Single-residue changes in a nanobody against ribosomal protein uS8

The binder covered a surface of small ribosomal subunit protein uS8 made mainly of strands and loops, with a helix at its edge. Exposed tyrosines and aliphatic side chains lay there among charged and polar residues.

Target sequence: MYTDPIADYLTRVRNAVAANHKVVEIPASNLKKEITKILFDQGYILSYKFEQNTVQGSIKIALKYDKDTKEPVIKDIQRISKPGLRKYAGAAKLPRILNGLGIAIVSTSKGLMTGKQAKQLNVGGEVICYVY

Starting nanobody (VHH): QVQLQESGGGLVQAGGSLRLSCAASGSIYSVFIMGWYRQAPGKQRELVAHSTRRGRTNYADSVKGRFTISRDNAKNTVYLQMNSLKPEDTAVYYCNALILLRSGLPVEYWGQGTQVTVSS

A model of the two together, with the target as the first chain:
Amino acid sequence: MYTDPIADYLTRVRNAVAANHKVVEIPASNLKKEITKILFDQGYILSYKFEQNTVQGSIKIALKYDKDTKEPVIKDIQRISKPGLRKYAGAAKLPRILNGLGIAIVSTSKGLMTGKQAKQLNVGGEVICYVY
Amino acid sequence: QVQLQESGGGLVQAGGSLRLSCAASGSIYSVFIMGWYRQAPGKQRELVAHSTRRGRTNYADSVKGRFTISRDNAKNTVYLQMNSLKPEDTAVYYCNALILLRSGLPVEYWGQGTQVTVSS
């Protein structure tokens, strides 16, 4: 059923946000860990922890909500590049998400980073997902 | 090629209402986020509202409670219901969308704008 572990990660985060859960736990992988670090660094999640509770390990993500309105900080998160239909861009063509209100996450030869960071480093790569 | 076509602008008295619509057409694989920005003379373009495909919305503080965004995913169309209009709402309103093309990457598209004028 799930042949795209990154799509599964993004769906679990999106569903947990929609259900107003405080924490979501997701089976770990290196790419998922790197996405999680970017979400934290960009202010989309409150905190995270990597646990080696199984051979695969797990990622616990504390989801972030506005203190007053209770609205989730993550409004949307979507897979762009998929197995069977990969999406690549050179640095100059990296997508700008909603005039800068969101971010694109890009897998480059210099690592996983935001589209803005990749553009600043003049590197392109695989456009993994966007967050808004 | 993708086009965003706005409609529904015009002149209205303060306290009145208008409904804007914007339809996306062209070689579209999926429309992710749709919304509205506005730009008053001499000011920077500012966000008014966005709607995700699943209906989660985001509004500028200045329009909360007065404006309602909605969308019809089957028609790739977004609507902005503007109630209790004020003279400071006067601006050119631009449709905005994040669209995944069948042959390409997500691209942010803009309409040409529709004038909304609110008289006192």

All structures and effects on binding were computed rather than measured. Residues were numbered sequentially along each chain, without an antibody numbering scheme. Each mutant was made from, and compared with, the best design so far, called the parent.

1. G104R lowered the predicted affinity of the binder. Gly104, in CDR3, had made a backbone hydrogen bond to target Lys87, whereas the mutant could not be placed reliably on the target. A large positive side chain may have been unwelcome near that lysine, or the loop may have needed the conformational freedom of glycine. Gly104 was kept.

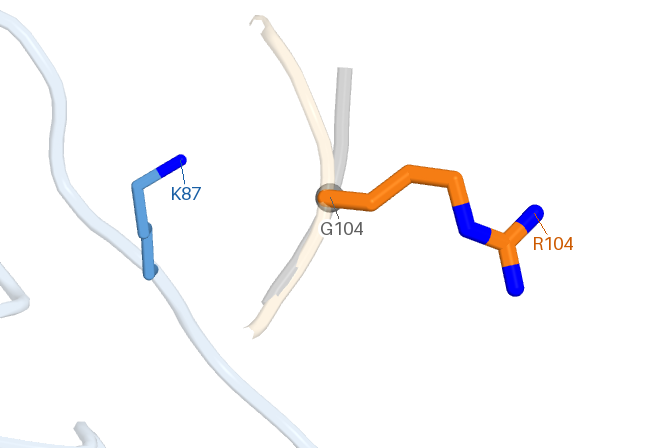
G104R beside target Lys87, with the old side chain in gray, the new one in orange and target residues in blue. Here and below, any dashes link polar atoms that lie close in one sampled model; a bond that most other predictions lack is treated as absent in the text.

2. With R56D, predicted affinity was greatly diminished versus the parent. Arg56, in CDR2, had rested against target Pro72 and Lys75, and no dependable complex emerged with aspartate. Although a negative charge might seem to suit a neighboring lysine, the short side chain probably could not replace the packing of arginine. The change was discarded.

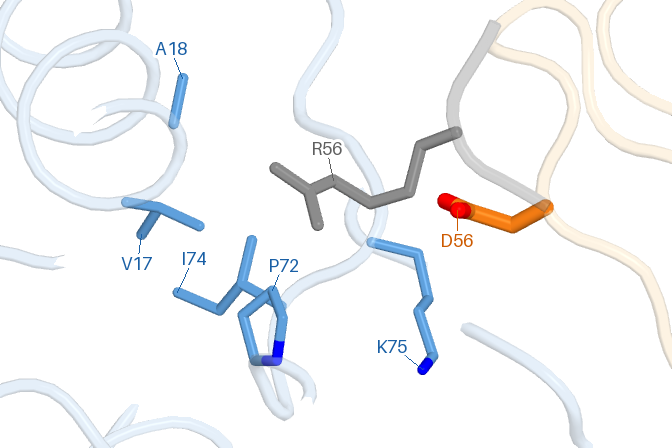
R56D with target Val17, Ala18, Pro72, Ile74 and Lys75.

3. I33V left the modelled hold on the target tighter than the parent's. In CDR1, Ile33 had contacted target Leu98, Tyr130 and Tyr132, and valine gave up only Tyr130. Binder Phe32, Thr52 and Leu98 gained packing against target Ile80, Lys75 and Leu98, respectively. The smaller hydrophobic side chain may have let its neighbors settle closer. This mutant became the parent.

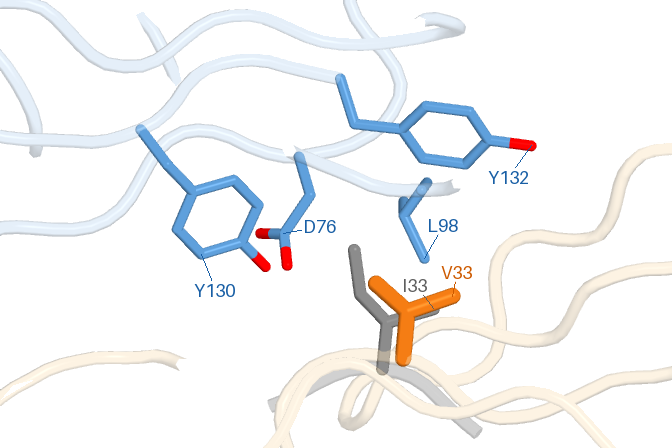
I33V with target Asp76, Leu98, Tyr130 and Tyr132.

4. E108D raised the predicted affinity. At this CDR3 position, glutamate and aspartate both hydrogen-bonded to the backbone of target Leu98 and Asn99 and lay against that leucine, so the contacts did not explain the gain. One possibility was that the shorter side chain gave up less freedom in forming the same bonds. The change was carried forward.

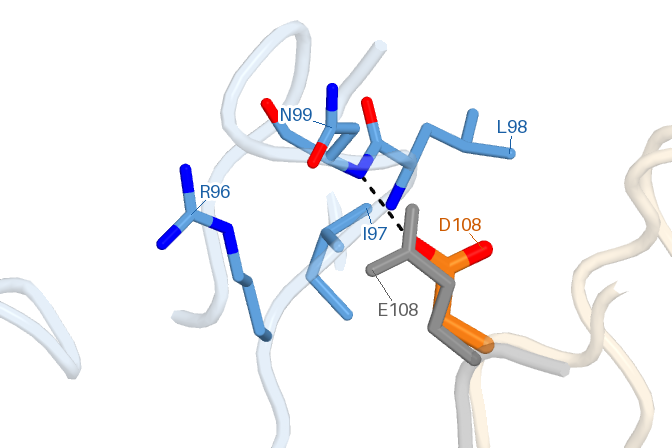
E108D with target Arg96, Ile97, Leu98 and Asn99.

5. With L100R, computed affinity improved over the parent. In CDR3, Leu100 had only grazed target Lys87, and arginine made similarly marginal contact with target Arg79 and Ile80. Elsewhere, binder Leu98 gained packing against target Tyr132, binder Leu105 reached target Pro95, and binder Pro106 formed a backbone hydrogen bond to target Tyr130. Binder Phe32 lost contact with target Tyr130, while binder His50 lost its packing against target Leu98 and its hydrogen bond to target Tyr132. The benefit therefore seemed indirect, perhaps arising from a repositioned CDR3. The change was adopted.

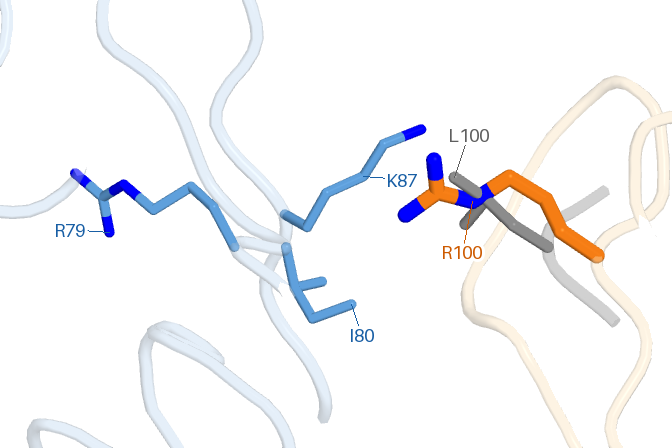
L100R with target Arg79, Ile80 and Lys87.

6. D108E, a reversion, left the predicted hold looser than the parent's. Glutamate still lay against target Leu98 and bonded to the backbone of target Asn99, but lacked aspartate's hydrogen bond to the leucine backbone. Binder Leu98 and Leu105 lost contact with target Leu98 and Pro95, respectively, although binder His50 regained target Leu98. Aspartate had now been favored in two backgrounds, suggesting that its length better suited this target loop, and it was retained.

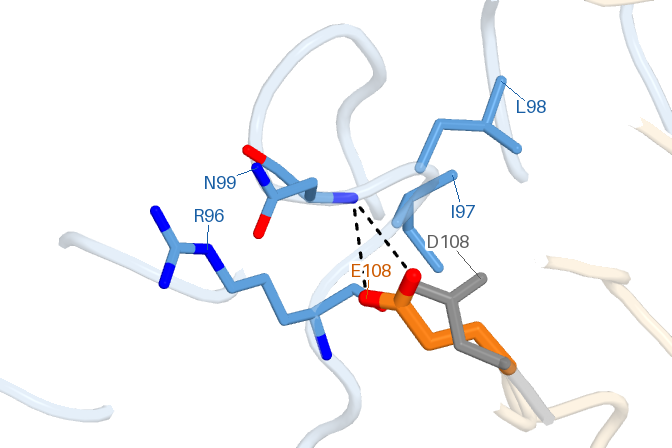
D108E with target Arg96, Ile97, Leu98 and Asn99.

7. L105K sharply lowered the predicted affinity. Leu105, in CDR3, had nestled against target Lys87, Pro95 and Val127, and the mutant had no well-defined binding position. Lysine would presumably have brought a charge into a largely nonpolar patch, next to another positive residue. The parent was unchanged.

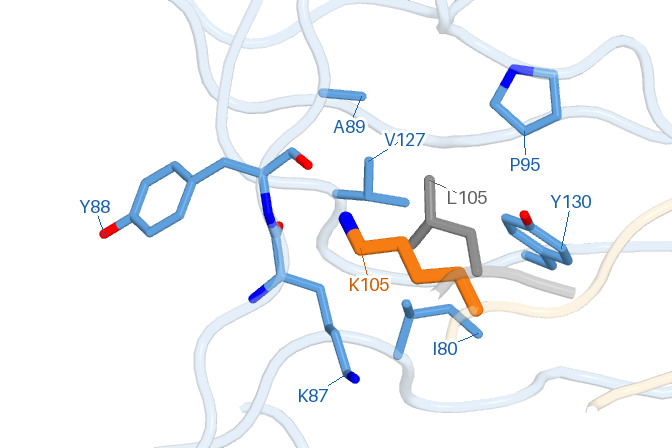
L105K laid onto the parent's pose, with target residues including Lys87, Pro95 and Val127.

8. With R54G, expected affinity fell far below that of the parent. Arg54, in CDR2, had formed a salt bridge with target Asp76 while lying near the like charge of target Arg14. Glycine merely brushed target Lys75, and binder Leu98 and Leu105 lost their respective contacts with target Leu98 and Pro95. Any relief from repulsion was apparently outweighed by lost interactions or a more flexible loop. Arg54 was kept.

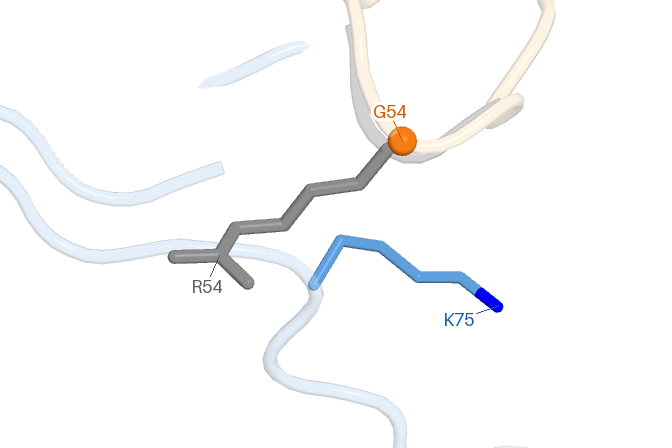
R54G near target Lys75, with the parent laid onto the mutant's pose.

9. T52F tightened the modelled hold relative to the parent. In CDR2, Thr52 had contacted target Tyr132, and phenylalanine reached both that residue and target Lys75. An aromatic ring plausibly suited the tyrosine ring and the hydrocarbon stem of the lysine. Binder His50 also regained target Leu98. Binder Arg54 lost its salt bridge with target Asp76, which suggested that this bridge alone had not explained the R54G result. The mutant became the parent.

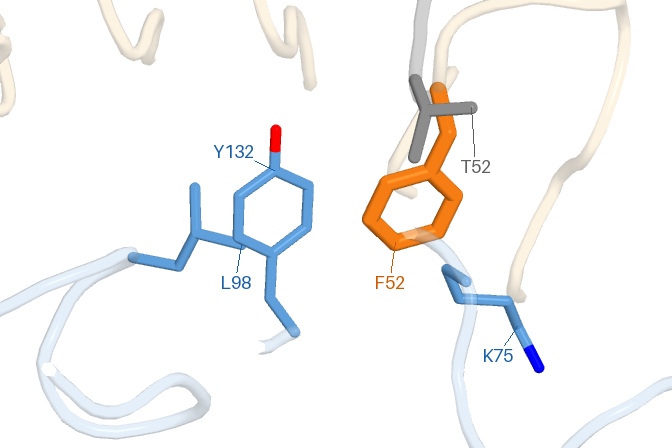
T52F with target Lys75, Leu98 and Tyr132.

10. L105G greatly reduced the computed affinity. The leucine's packing against target Lys87, Pro95 and Val127 gave way to a glancing contact with target Ile80. Binder Leu98 and Asp108 no longer packed against target Leu98, nor binder Val107 against target Pro95. A new salt bridge from binder Arg53 to target Asp76 did not compensate. Together with L105K, this pointed to a need for nonpolar bulk, and Leu105 stayed.

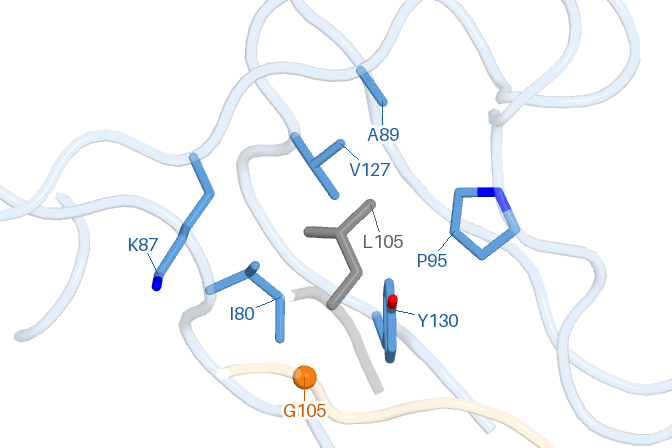
L105G with target Ile80, Lys87, Ala89, Pro95, Val127 and Tyr130.

11. With P106I, predicted affinity was much diminished versus the parent. Isoleucine preserved this CDR3 residue's packing against target Ile80 and Tyr130, but not its backbone hydrogen bond to the tyrosine. Binder Leu105 lost target Lys87 and Val127, and binder Val107 lost target Pro95. In CDR2, Arg53 gained a hydrogen bond to target Gln78, while Arg54 gained packing against target Arg14 and a salt bridge with target Asp76. Proline had probably shaped CDR3 so that its neighbors could engage. The change was dropped.

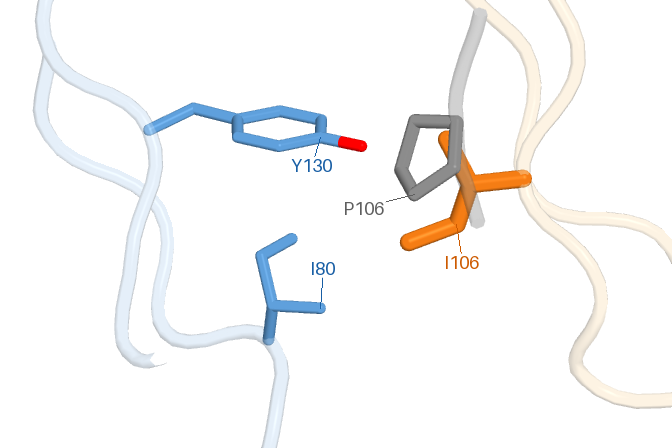
P106I with target Ile80 and Tyr130.

12. F52Y left the predicted hold about as it was. Tyrosine lay against target Lys75 and Tyr132, as phenylalanine had, and its hydroxyl added no hydrogen bond to the target. The shared ring thus appeared to be the useful feature at this CDR2 position. The parent, with Phe52, was retained.

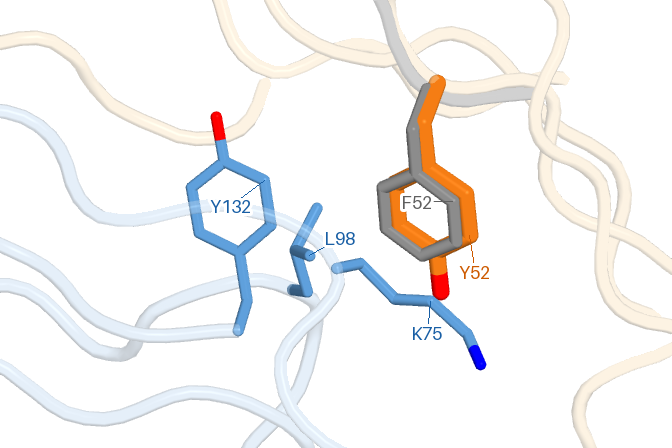
F52Y with target Lys75, Leu98 and Tyr132.

13. P106E lowered the expected affinity by a wide margin. No reliable complex was obtained, leaving the fate of the proline's contacts with target Ile80 and Tyr130 uncertain. Glutamate probably both relaxed the loop and put a charge against a hydrophobic surface. It was not carried forward.

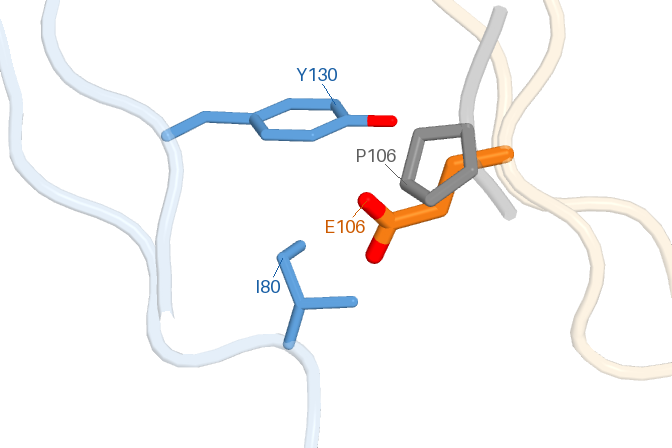
P106E laid onto the parent's pose, with target Ile80 and Tyr130.

14. With R56P, computed affinity dropped far below the parent's. In this parent, Arg56 formed a salt bridge with target Glu71 besides lying along target Pro72 and Lys75. The mutant could not be positioned with confidence. Like aspartate, proline lacked the reach and positive charge of arginine, which may explain both losses, and it may also have distorted CDR2. Arg56 remained.

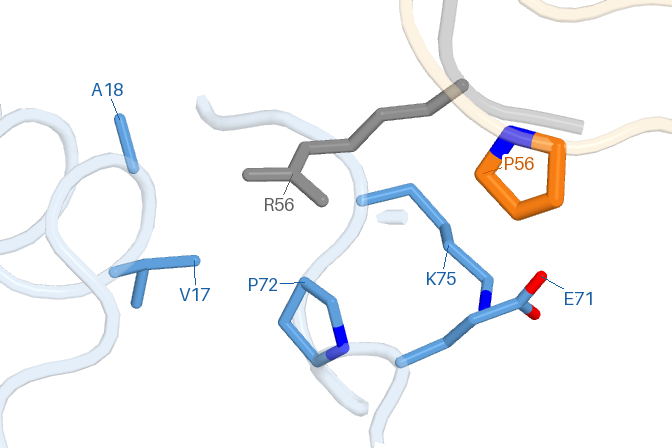
R56P with target Val17, Ala18, Glu71, Pro72 and Lys75.

15. P106Y left the modelled hold far looser than the parent's. Where proline had fitted against target Ile80 and Tyr130, tyrosine gave no trustworthy binding arrangement. Aliphatic, acidic and aromatic replacements had all fared poorly, suggesting that proline's compact ring and backbone constraint mattered more than hydrophobicity alone. Pro106 was kept.

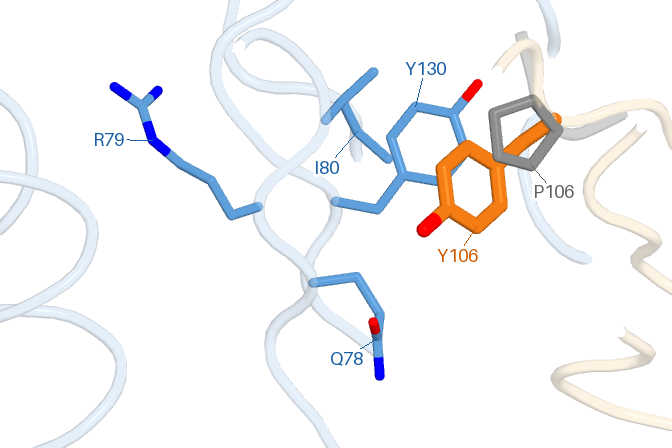
P106Y laid onto the parent's pose, with target Gln78, Arg79, Ile80 and Tyr130.

16. N96Y kept the predicted affinity essentially unchanged. Asn96, at the base of CDR3, had scarcely reached target Leu98, whereas tyrosine packed against it and hydrogen-bonded to its backbone. Binder Phe52 also gained contact with that leucine. However, binder Leu98 lost its packing there, binder Asp108 lost its bond to the same residue's backbone, and binder Val107 lost target Pro95. Gains and losses apparently cancelled, and the change was not adopted.

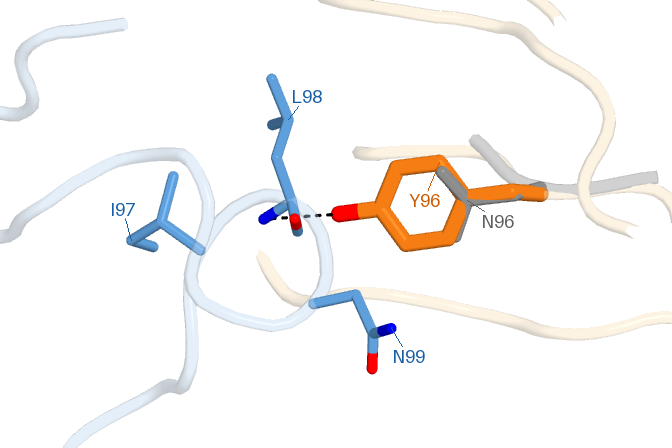
N96Y with target Ile97, Leu98 and Asn99.

The best design was mutant 9, which carried I33V, T52F, L100R and E108D. It was predicted to bind far better than the starting nanobody, and its interface was modelled with confidence.

Final sequence: QVQLQESGGGLVQAGGSLRLSCAASGSIYSVFVMGWYRQAPGKQRELVAHSFRRGRTNYADSVKGRFTISRDNAKNTVYLQMNSLKPEDTAVYYCNALIRLRSGLPVDYWGQGTQVTVSS

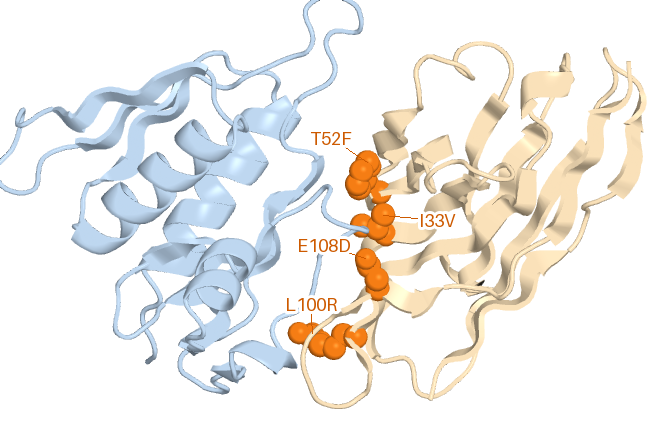
The whole final complex, with the target in pale blue, the binder in pale orange and the side chains that differ from the start as orange spheres.

Overall, the predictions favored a binder that fitted closely around target Leu98, Tyr130 and Tyr132. In the binder, valine was preferred to isoleucine at position 33, and an aromatic ring, either phenylalanine or tyrosine, suited position 52. Aspartate was preferred to glutamate at position 108, facing the backbone of target Leu98 and Asn99. Binder Leu98 and the framework residues Tyr37, Leu47 and Trp110 also contacted this target loop, but were never varied.

In CDR3, the predictions favored nonpolar bulk at position 105, against target Lys87, Pro95 and Val127, followed by proline against target Ile80 and Tyr130. They also favored glycine over arginine at binder position 104, and arginine over leucine at position 100 despite its marginal contact. In CDR2, they supported keeping Arg54, along with the long, positive Arg56 beside target Glu71, Pro72 and Lys75. The changes they most strongly disfavored were shortening either of those CDR2 arginines, putting lysine or glycine in place of binder Leu105, and replacing binder Pro106.